User: The target is a (2Fe-2S)-binding protein from a Deltaproteobacteria bacterium.

Target sequence: MPVRFHFPDGQECEVESYSQLNLLAHAQIAERSVQSRCGGHRECGTCRVRIESGKVNEPSAEELELLHRAGAAPGMRLACQVFPESADPAGQPVVVRVPGEKFVDARGKSRR

Starting nanobody, numbered sequentially: EVQLVESGGGLVQAGGSLRLSCVASGITLGNRALAWYRQPPGNERDWVATIAKDRTLLADSVKGRFTVSRDNAKNTLYLQMNSLEPEDTATYYCWDYRNIIWGQGTLVTVSS

Predicted structure:
């Protein structure tokens, strides 16, 4: 089933899920952007999104360390590190909320 | 249906110890990534610890005092809390990164 994005401007879009692509790539397919100062290399922590439902891969220890150093709120993941899982034949979408807040690179972080 | 149920909370004096349990049903823990969060009264949930596939991670505020482990035979995640401080007072939750599910929580109160 699809990846469904909720953007801060109130727009929603759906993209067919591809388990080999991260959520940053899914947003690009939908012709939308998610903040990523490092270009998806798991370096900056700015591509934070909230996964509201659906099944996704588990985070690596490296992703978790970056999220916690950046002060990420509970339930957030780095979009460049999240891949939808296509194992559920019932087709439950992966629902992704893109925050409106712009995040500072983790090396010079800002918290909210 | 996936459920996480925390237990083992209670009232303890500063310097004391508690072990919290999170029993999972509907999933097999195995090497699955799971976390402990805590919510102090009137505050947001804060990350405490994660057990990931290849290592454990601890928040700086609890390093040296808390450990996280699992017992796959009992399908249970543990948080061993030693040298408890009043600032550790919170409702403690377990969290499943893959299914996006919280438990209902167990209250820990640390008196001075």
């Amino acid at each position: 089933m699809p990846v469904r994005f909720h953007f801060p401007d109130g727009q929603e879009c759906e993209v067919e899920s591809y388990s080999q692509l991260n959520l940053l790539a899914h947003a690009q397919i939908a012709e939308r952007s998610v903040q990523s100062r490092c270009g998806g290399h798991r370096e900056c922590g700015t591509c934070r999104v909230r996964i509201e439902s659906g099944k996704v891969n588990e985070p690596s220890a490296e992703e978790l360390e970056l999220l916690h150093r950046a002060g990420a709120a509970p339930g957030m993941r780095l979009a460049c590190q999240v891949f939808p899982e296509s194992a559920d034949p019932a087709g439950q979408p992966v629902v992704v909320r893109v925050p409106g807040e712009k995040f500072v690179d983790a090396r010079g972080k800002s918290r909210r | 249906e996936v459920q996480l149920v925390e237990s083992g909370g209670g009232l303890v004096q500063a310097g004391g110890s508690l072990r919290l349990s999170c029993v999972a049903s509907g999933i097999t823990l195995g090497n699955r990534a799971l976390a402990w969060y805590r919510q102090p009264p009137g505050n947001e949930r804060d990350w405490v610890a994660t057990i990931a596939k290849d290592r454990t991670l601890l928040a700086d505020s609890v390093k040296g005092r808390f450990t996280v482990s699992r017992d796959n035979a009992k399908n249970t995640l543990y948080l061993q809390m030693n040298s408890l401080e009043p600032e550790d007072t919170a409702t403690y939750y377990c969290w499943d990164y893959r299914n996006i599910i919280w438990g209902q929580g167990t209250l820990v109160t640390v008196s001075s």

Model: All structures and binding effects discussed here are computed, and none is measured.

User: In the binder's CDR2, T50 rests against target L64. What does T50Y do?

Model: The mutant ranks about level with the parent, so T50 stays. Tyrosine hydrogen-bonds to the backbone of target P59 and touches A61 and L64. However, binder L57 loses target L64 and binder R98 loses target E58, which may cancel the gain.

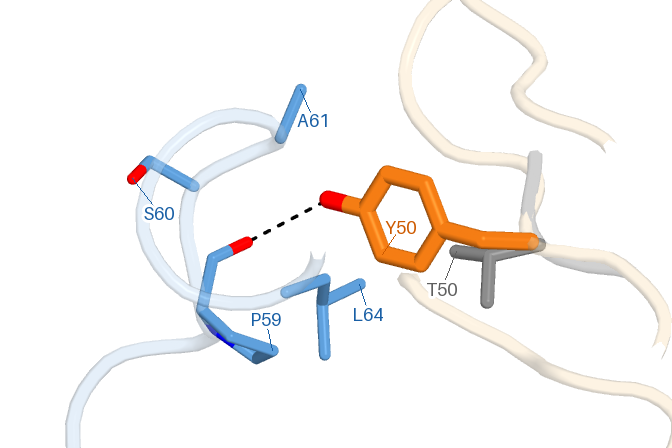
T50Y near target P59, S60, A61 and L64, with the old side chain gray, the new one orange and target residues blue. These views use one predicted model apiece and draw its polar contacts as dashes; the discussion ignores those that don't recur across predictions.

User: Binder A52, also in CDR2, makes no steady contact with the target. How does A52T fare?

Model: It ranks higher and becomes the parent. Threonine reaches target A61, so the slightly larger side chain probably fills a gap beside that helix.

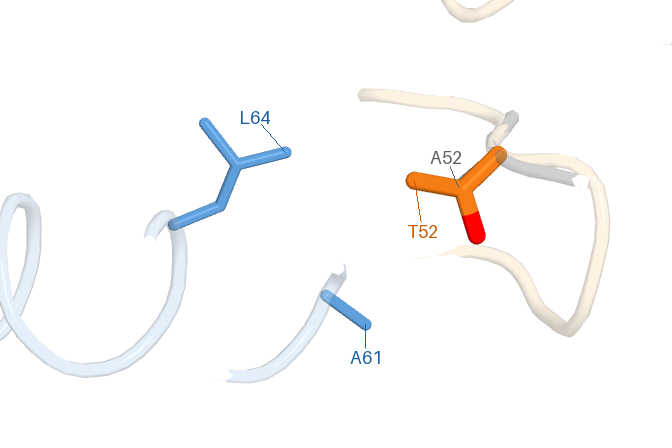
A52T with target A61 and L64.

User: What about R32K in CDR1, where the arginine lies against target E58?

Model: The ranking hardly moves, and R32 stays. Lysine also touches E58, while binder A33 picks up target P59. Either long, positive side chain seems to suit this acidic neighbor.

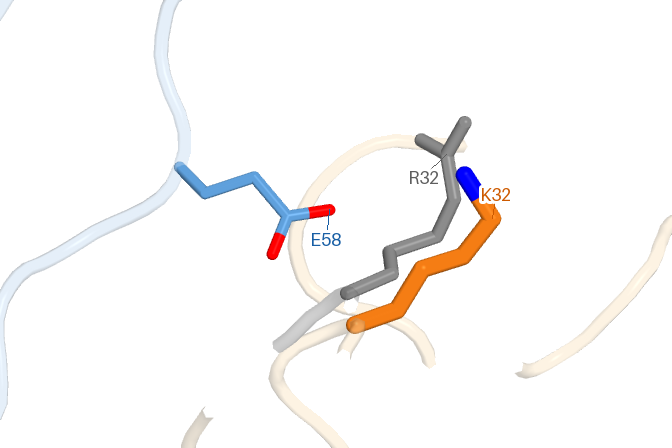
R32K beside target E58.

User: Y97 in CDR3 sits against target P59 and L64. What happens with Y97K?

Model: This mutant ranks far lower, and no reliable bound structure is predicted. Proline and leucine offer a nonpolar surface, which likely suits a flat ring better than a flexible, charged chain.

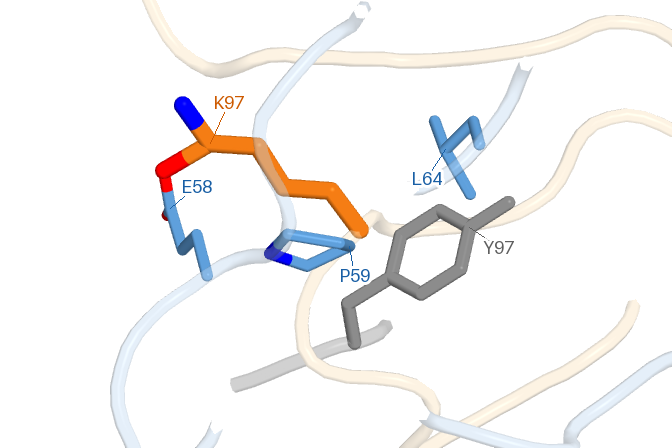
Y97K with target E58, P59 and L64.

User: R55 in CDR2 touches target A61 and forms salt bridges with E62 and E65. How about R55W?

Model: It falls far below the parent, with no dependable placement on the target. Tryptophan is bulky and uncharged, so losing the pairing with those glutamates is a likely cause.

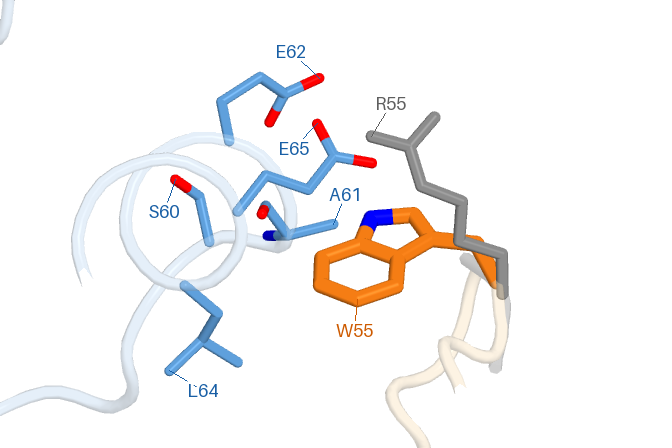
R55W laid onto the parent's pose, with target S60, A61, E62, L64 and E65.

User: And R55Y, replacing that same salt-bridging arginine?

Model: That also ranks far lower. Tyrosine touches target A61 and hydrogen-bonds to its backbone, but the salt bridges vanish and binder L57 loses target L64. A neutral hydrogen bond apparently cannot replace the charge pairing.

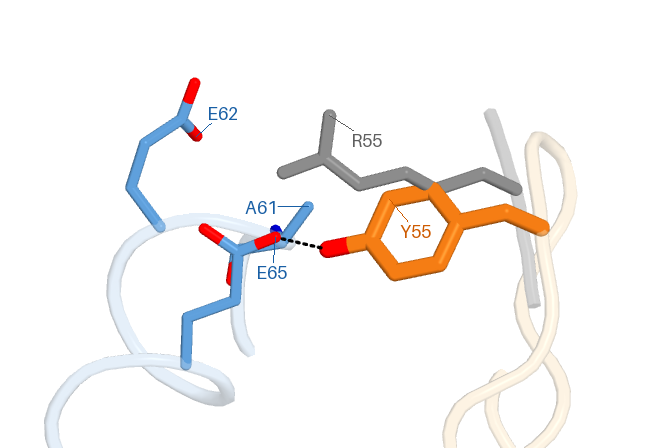
R55Y with target A61, E62 and E65.

User: Back at the tyrosine on target P59 and L64, what does Y97I give?

Model: A much lower rank, and the predicted binding arrangement is uncertain. Being nonpolar seems insufficient here: short, branched isoleucine probably cannot cover the surface that the ring does.

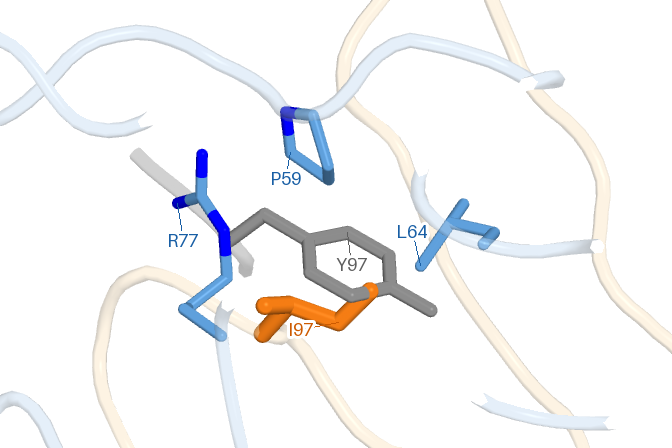
Y97I with target P59, L64 and R77.

User: N99 in CDR3 only grazes target G54 and K55. What comes of N99M?

Model: The mutant ranks lower, so N99 stays. Methionine lies against target K55, but neighboring binder I100 loses target E52 and S53. The new contact may come at the cost of shifting the loop.

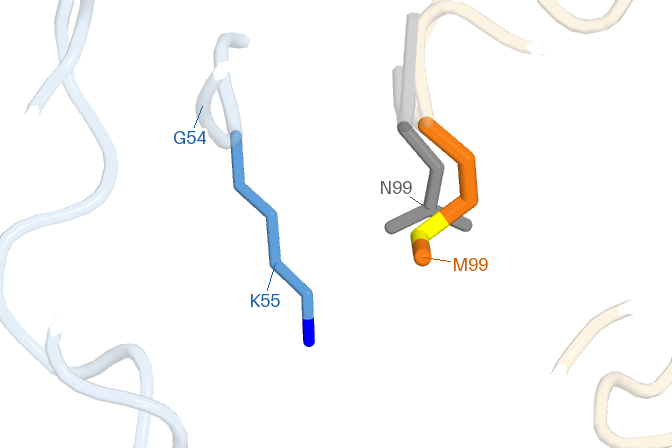
N99M beside target G54 and K55.

User: What if the threonine touching target L64 is replaced through T50L?

Model: It ranks far lower and yields no trustworthy complex. Size alone is an unlikely explanation, since the larger tyrosine is tolerated. Leucine's shape may fit poorly, or the site may prefer the hydroxyl that threonine and tyrosine share.

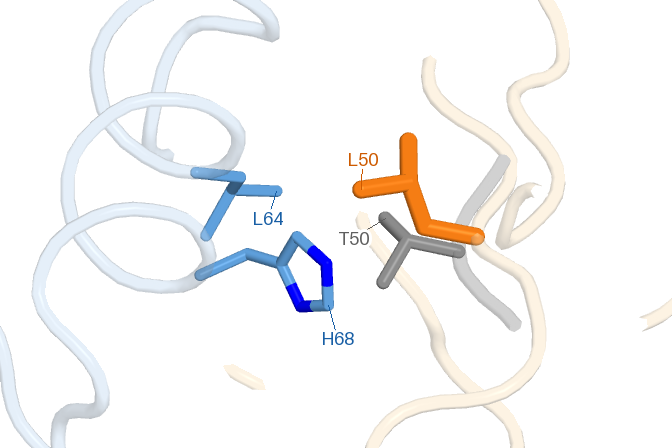
T50L with target L64 and H68.

User: N31 in CDR1 just brushes target E58. Does N31M change anything?

Model: It ranks roughly the same and is not carried forward. Methionine is equally marginal against E58, suggesting that this side chain contributes little to the interface.

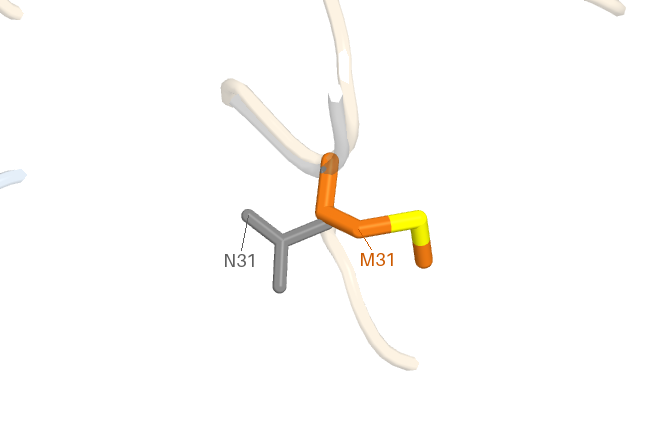
N31M, with no target residue close enough to draw.

User: Y97F removes the hydroxyl from the ring on target P59 and L64. Where does it land?

Model: Lower than the parent, though the drop is smaller than with lysine or isoleucine. Phenylalanine keeps both contacts, while binder I100 loses target S53. The ring seems to do much of the work, and the contacts do not show why the hydroxyl helps.

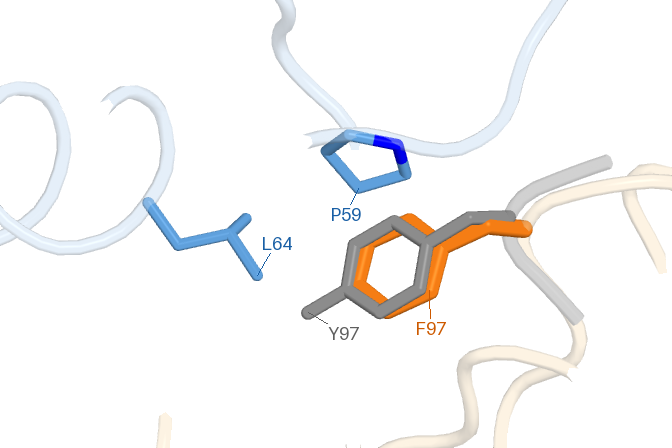
Y97F with target P59 and L64.

User: R98 in CDR3 touches target E58 and E85, forms a salt bridge with E85, and has a backbone-to-backbone hydrogen bond with target V56. What about R98D?

Model: The rank drops sharply, and no convincing bound arrangement emerges. Aspartate puts a short, negative side chain near the target's glutamates, which probably repel it.

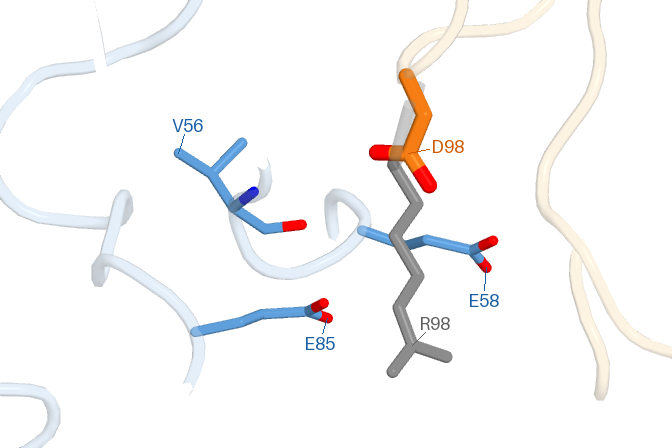
R98D with target V56, E58 and E85.

User: How does Y97S do in place of the ring against target P59 and L64?

Model: It ranks much lower, with its position on the target unresolved. Serine offers a hydroxyl without a ring and likely leaves the nonpolar patch uncovered.

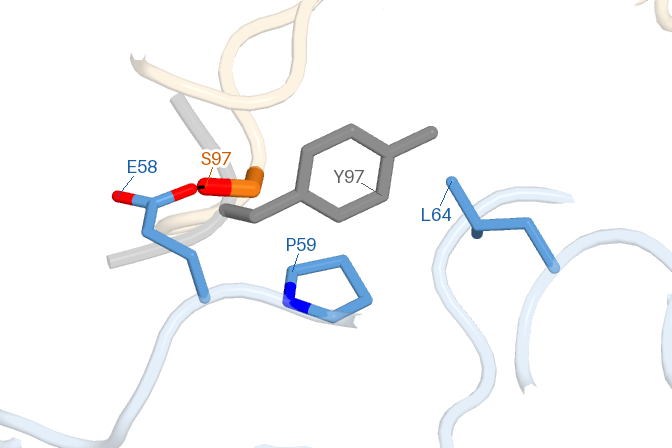
Y97S with target E58, P59 and L64.

User: And R98Y, replacing the arginine that pairs with target E85 and touches E58 and V56?

Model: This mutant ranks higher and is the new parent. Tyrosine lies against target K55, E58 and E85 and hydrogen-bonds to E85. Elsewhere, binder N99 gains a hydrogen bond to target K55, binder W95 reaches target G75, and binder A33 shifts its packing from target E58 to P59. A neutral ring with a polar tip may suit this patch of mixed charges better than arginine does.

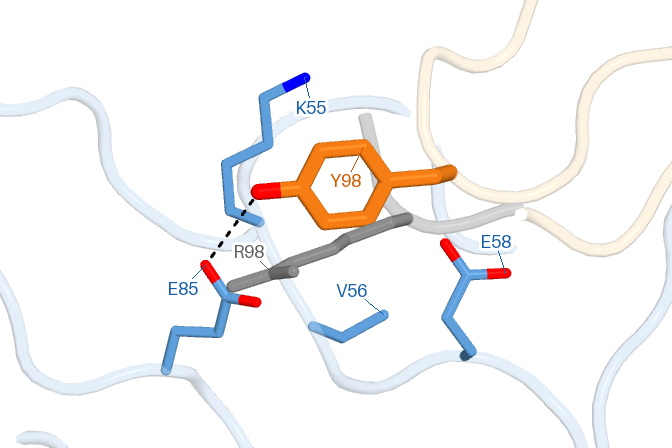
R98Y with target K55, V56, E58 and E85.

User: G30 in CDR1 has no lasting target contact. What is the effect of G30S?

Model: It ranks higher, so the parent now carries S30. Serine makes no steady contact either, but binder Y97 gains target G75 and R77, while binder R32 stops packing against target E58. The benefit looks indirect, perhaps because serine restricts the loop more than glycine does.

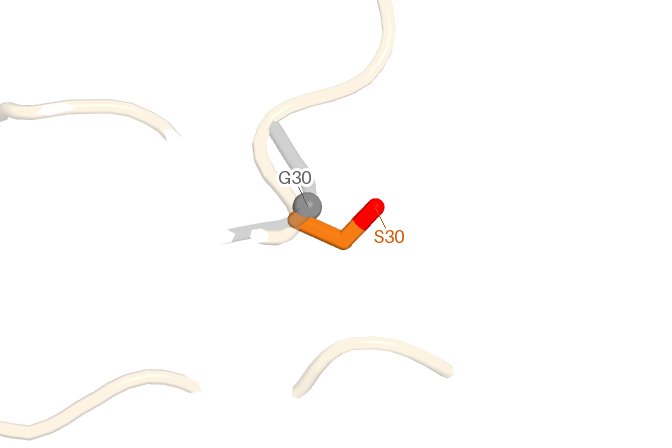
G30S, with no target residue near enough to draw.

User: A33 in CDR1 touches target P59, and its backbone hydrogen-bonds to target E58. What does A33W do?

Model: It ranks far below the parent, and the prediction gives no reliable complex. With the backbone so close to the target, there is probably no room for tryptophan.

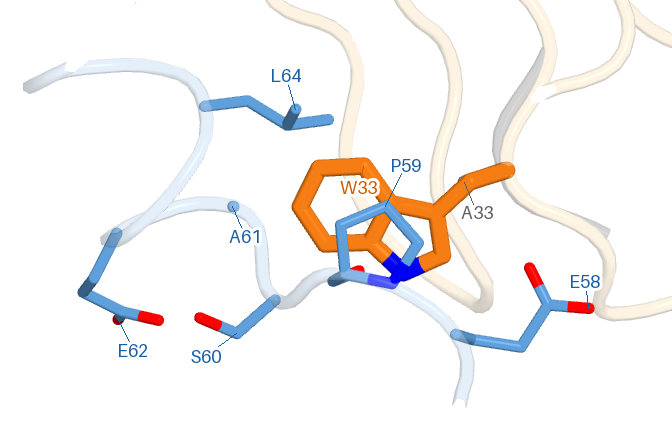
A33W laid onto the parent's pose, with target E58, P59, S60, A61, E62 and L64.

User: Binder Y98 lies against target K55, E58 and E85, hydrogen-bonding to E85. How does Y98D compare?

Model: It ranks far lower, without a credible bound structure. As with R98D, charge repulsion is a likely cause, and aspartate also lacks the reach of arginine or tyrosine.

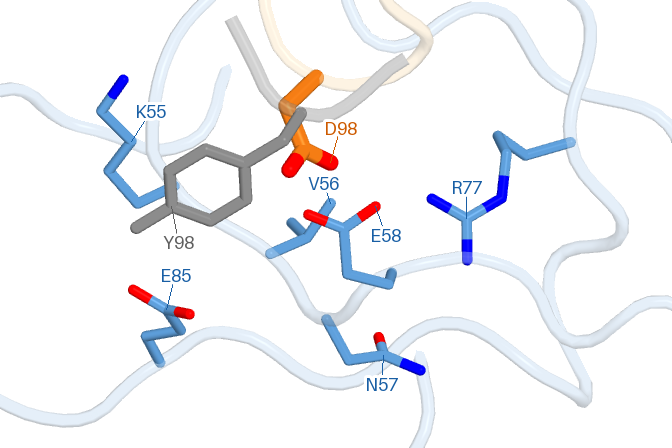
Y98D laid onto the parent's pose, with target K55, V56, N57, E58, R77 and E85.

User: What about R55I, at the binder arginine that touches target A61 and pairs with E62 and E65?

Model: The mutant ranks much lower, and its placement is uncertain. Like tryptophan and tyrosine, isoleucine cannot form salt bridges, which again points to a need for positive charge.

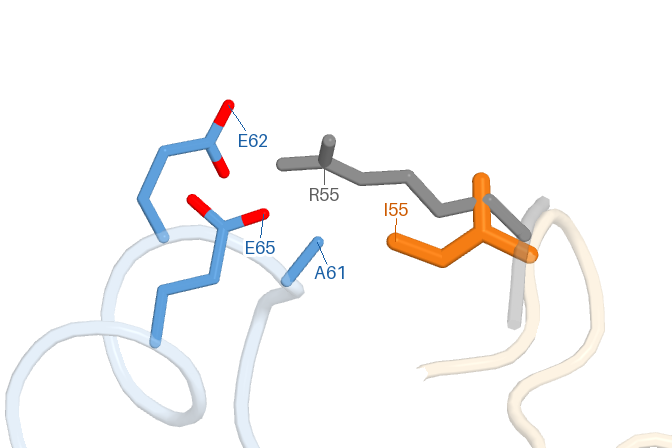
R55I with target A61, E62 and E65.

User: Which design is best overall?

Model: The one carrying G30S, A52T and R98Y. It ranks far higher than the start, and its interface is predicted with confidence.

Final sequence: EVQLVESGGGLVQAGGSLRLSCVASGITLSNRALAWYRQPPGNERDWVATITKDRTLLADSVKGRFTVSRDNAKNTLYLQMNSLEPEDTATYYCWDYYNIIWGQGTLVTVSS

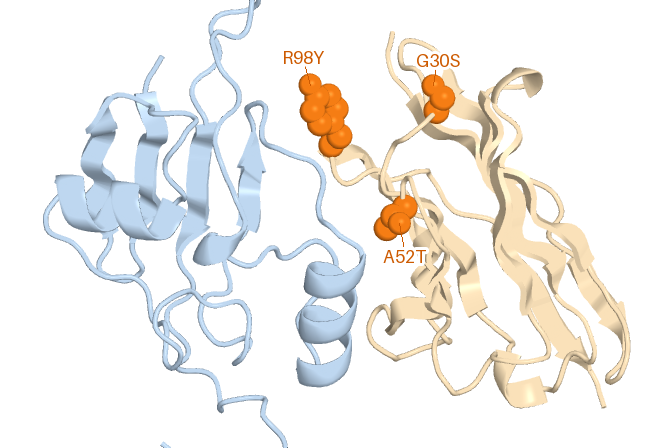
The final complex, with the target pale blue, the binder pale orange and side chains that differ from the start as orange spheres.

User: What does this target want from a binder?

Model: The predictions favor arginine at binder position 55, pairing with target E62 and E65, and tyrosine at 97, covering target P59 and L64 and reaching G75 and R77. At 98 they favor a long side chain able to bond with target E85, with tyrosine ahead of arginine.

Around these, they favor small residues: alanine at binder 33, close to target E58 and P59, threonine at 52 against target A61, and serine at 30, probably for loop shape. Binder 32 accepts arginine or lysine, and R32 forms a salt bridge with target E58 in the final model. The framework contributes too, with Y37 and W102 on target P74 and W47 on target H68, though no edit tests them.

The predictions argue against uncharged replacements at binder 55, removing the ring or even the hydroxyl at 97, aspartate at 98, tryptophan at 33, leucine at 50 and methionine at 99.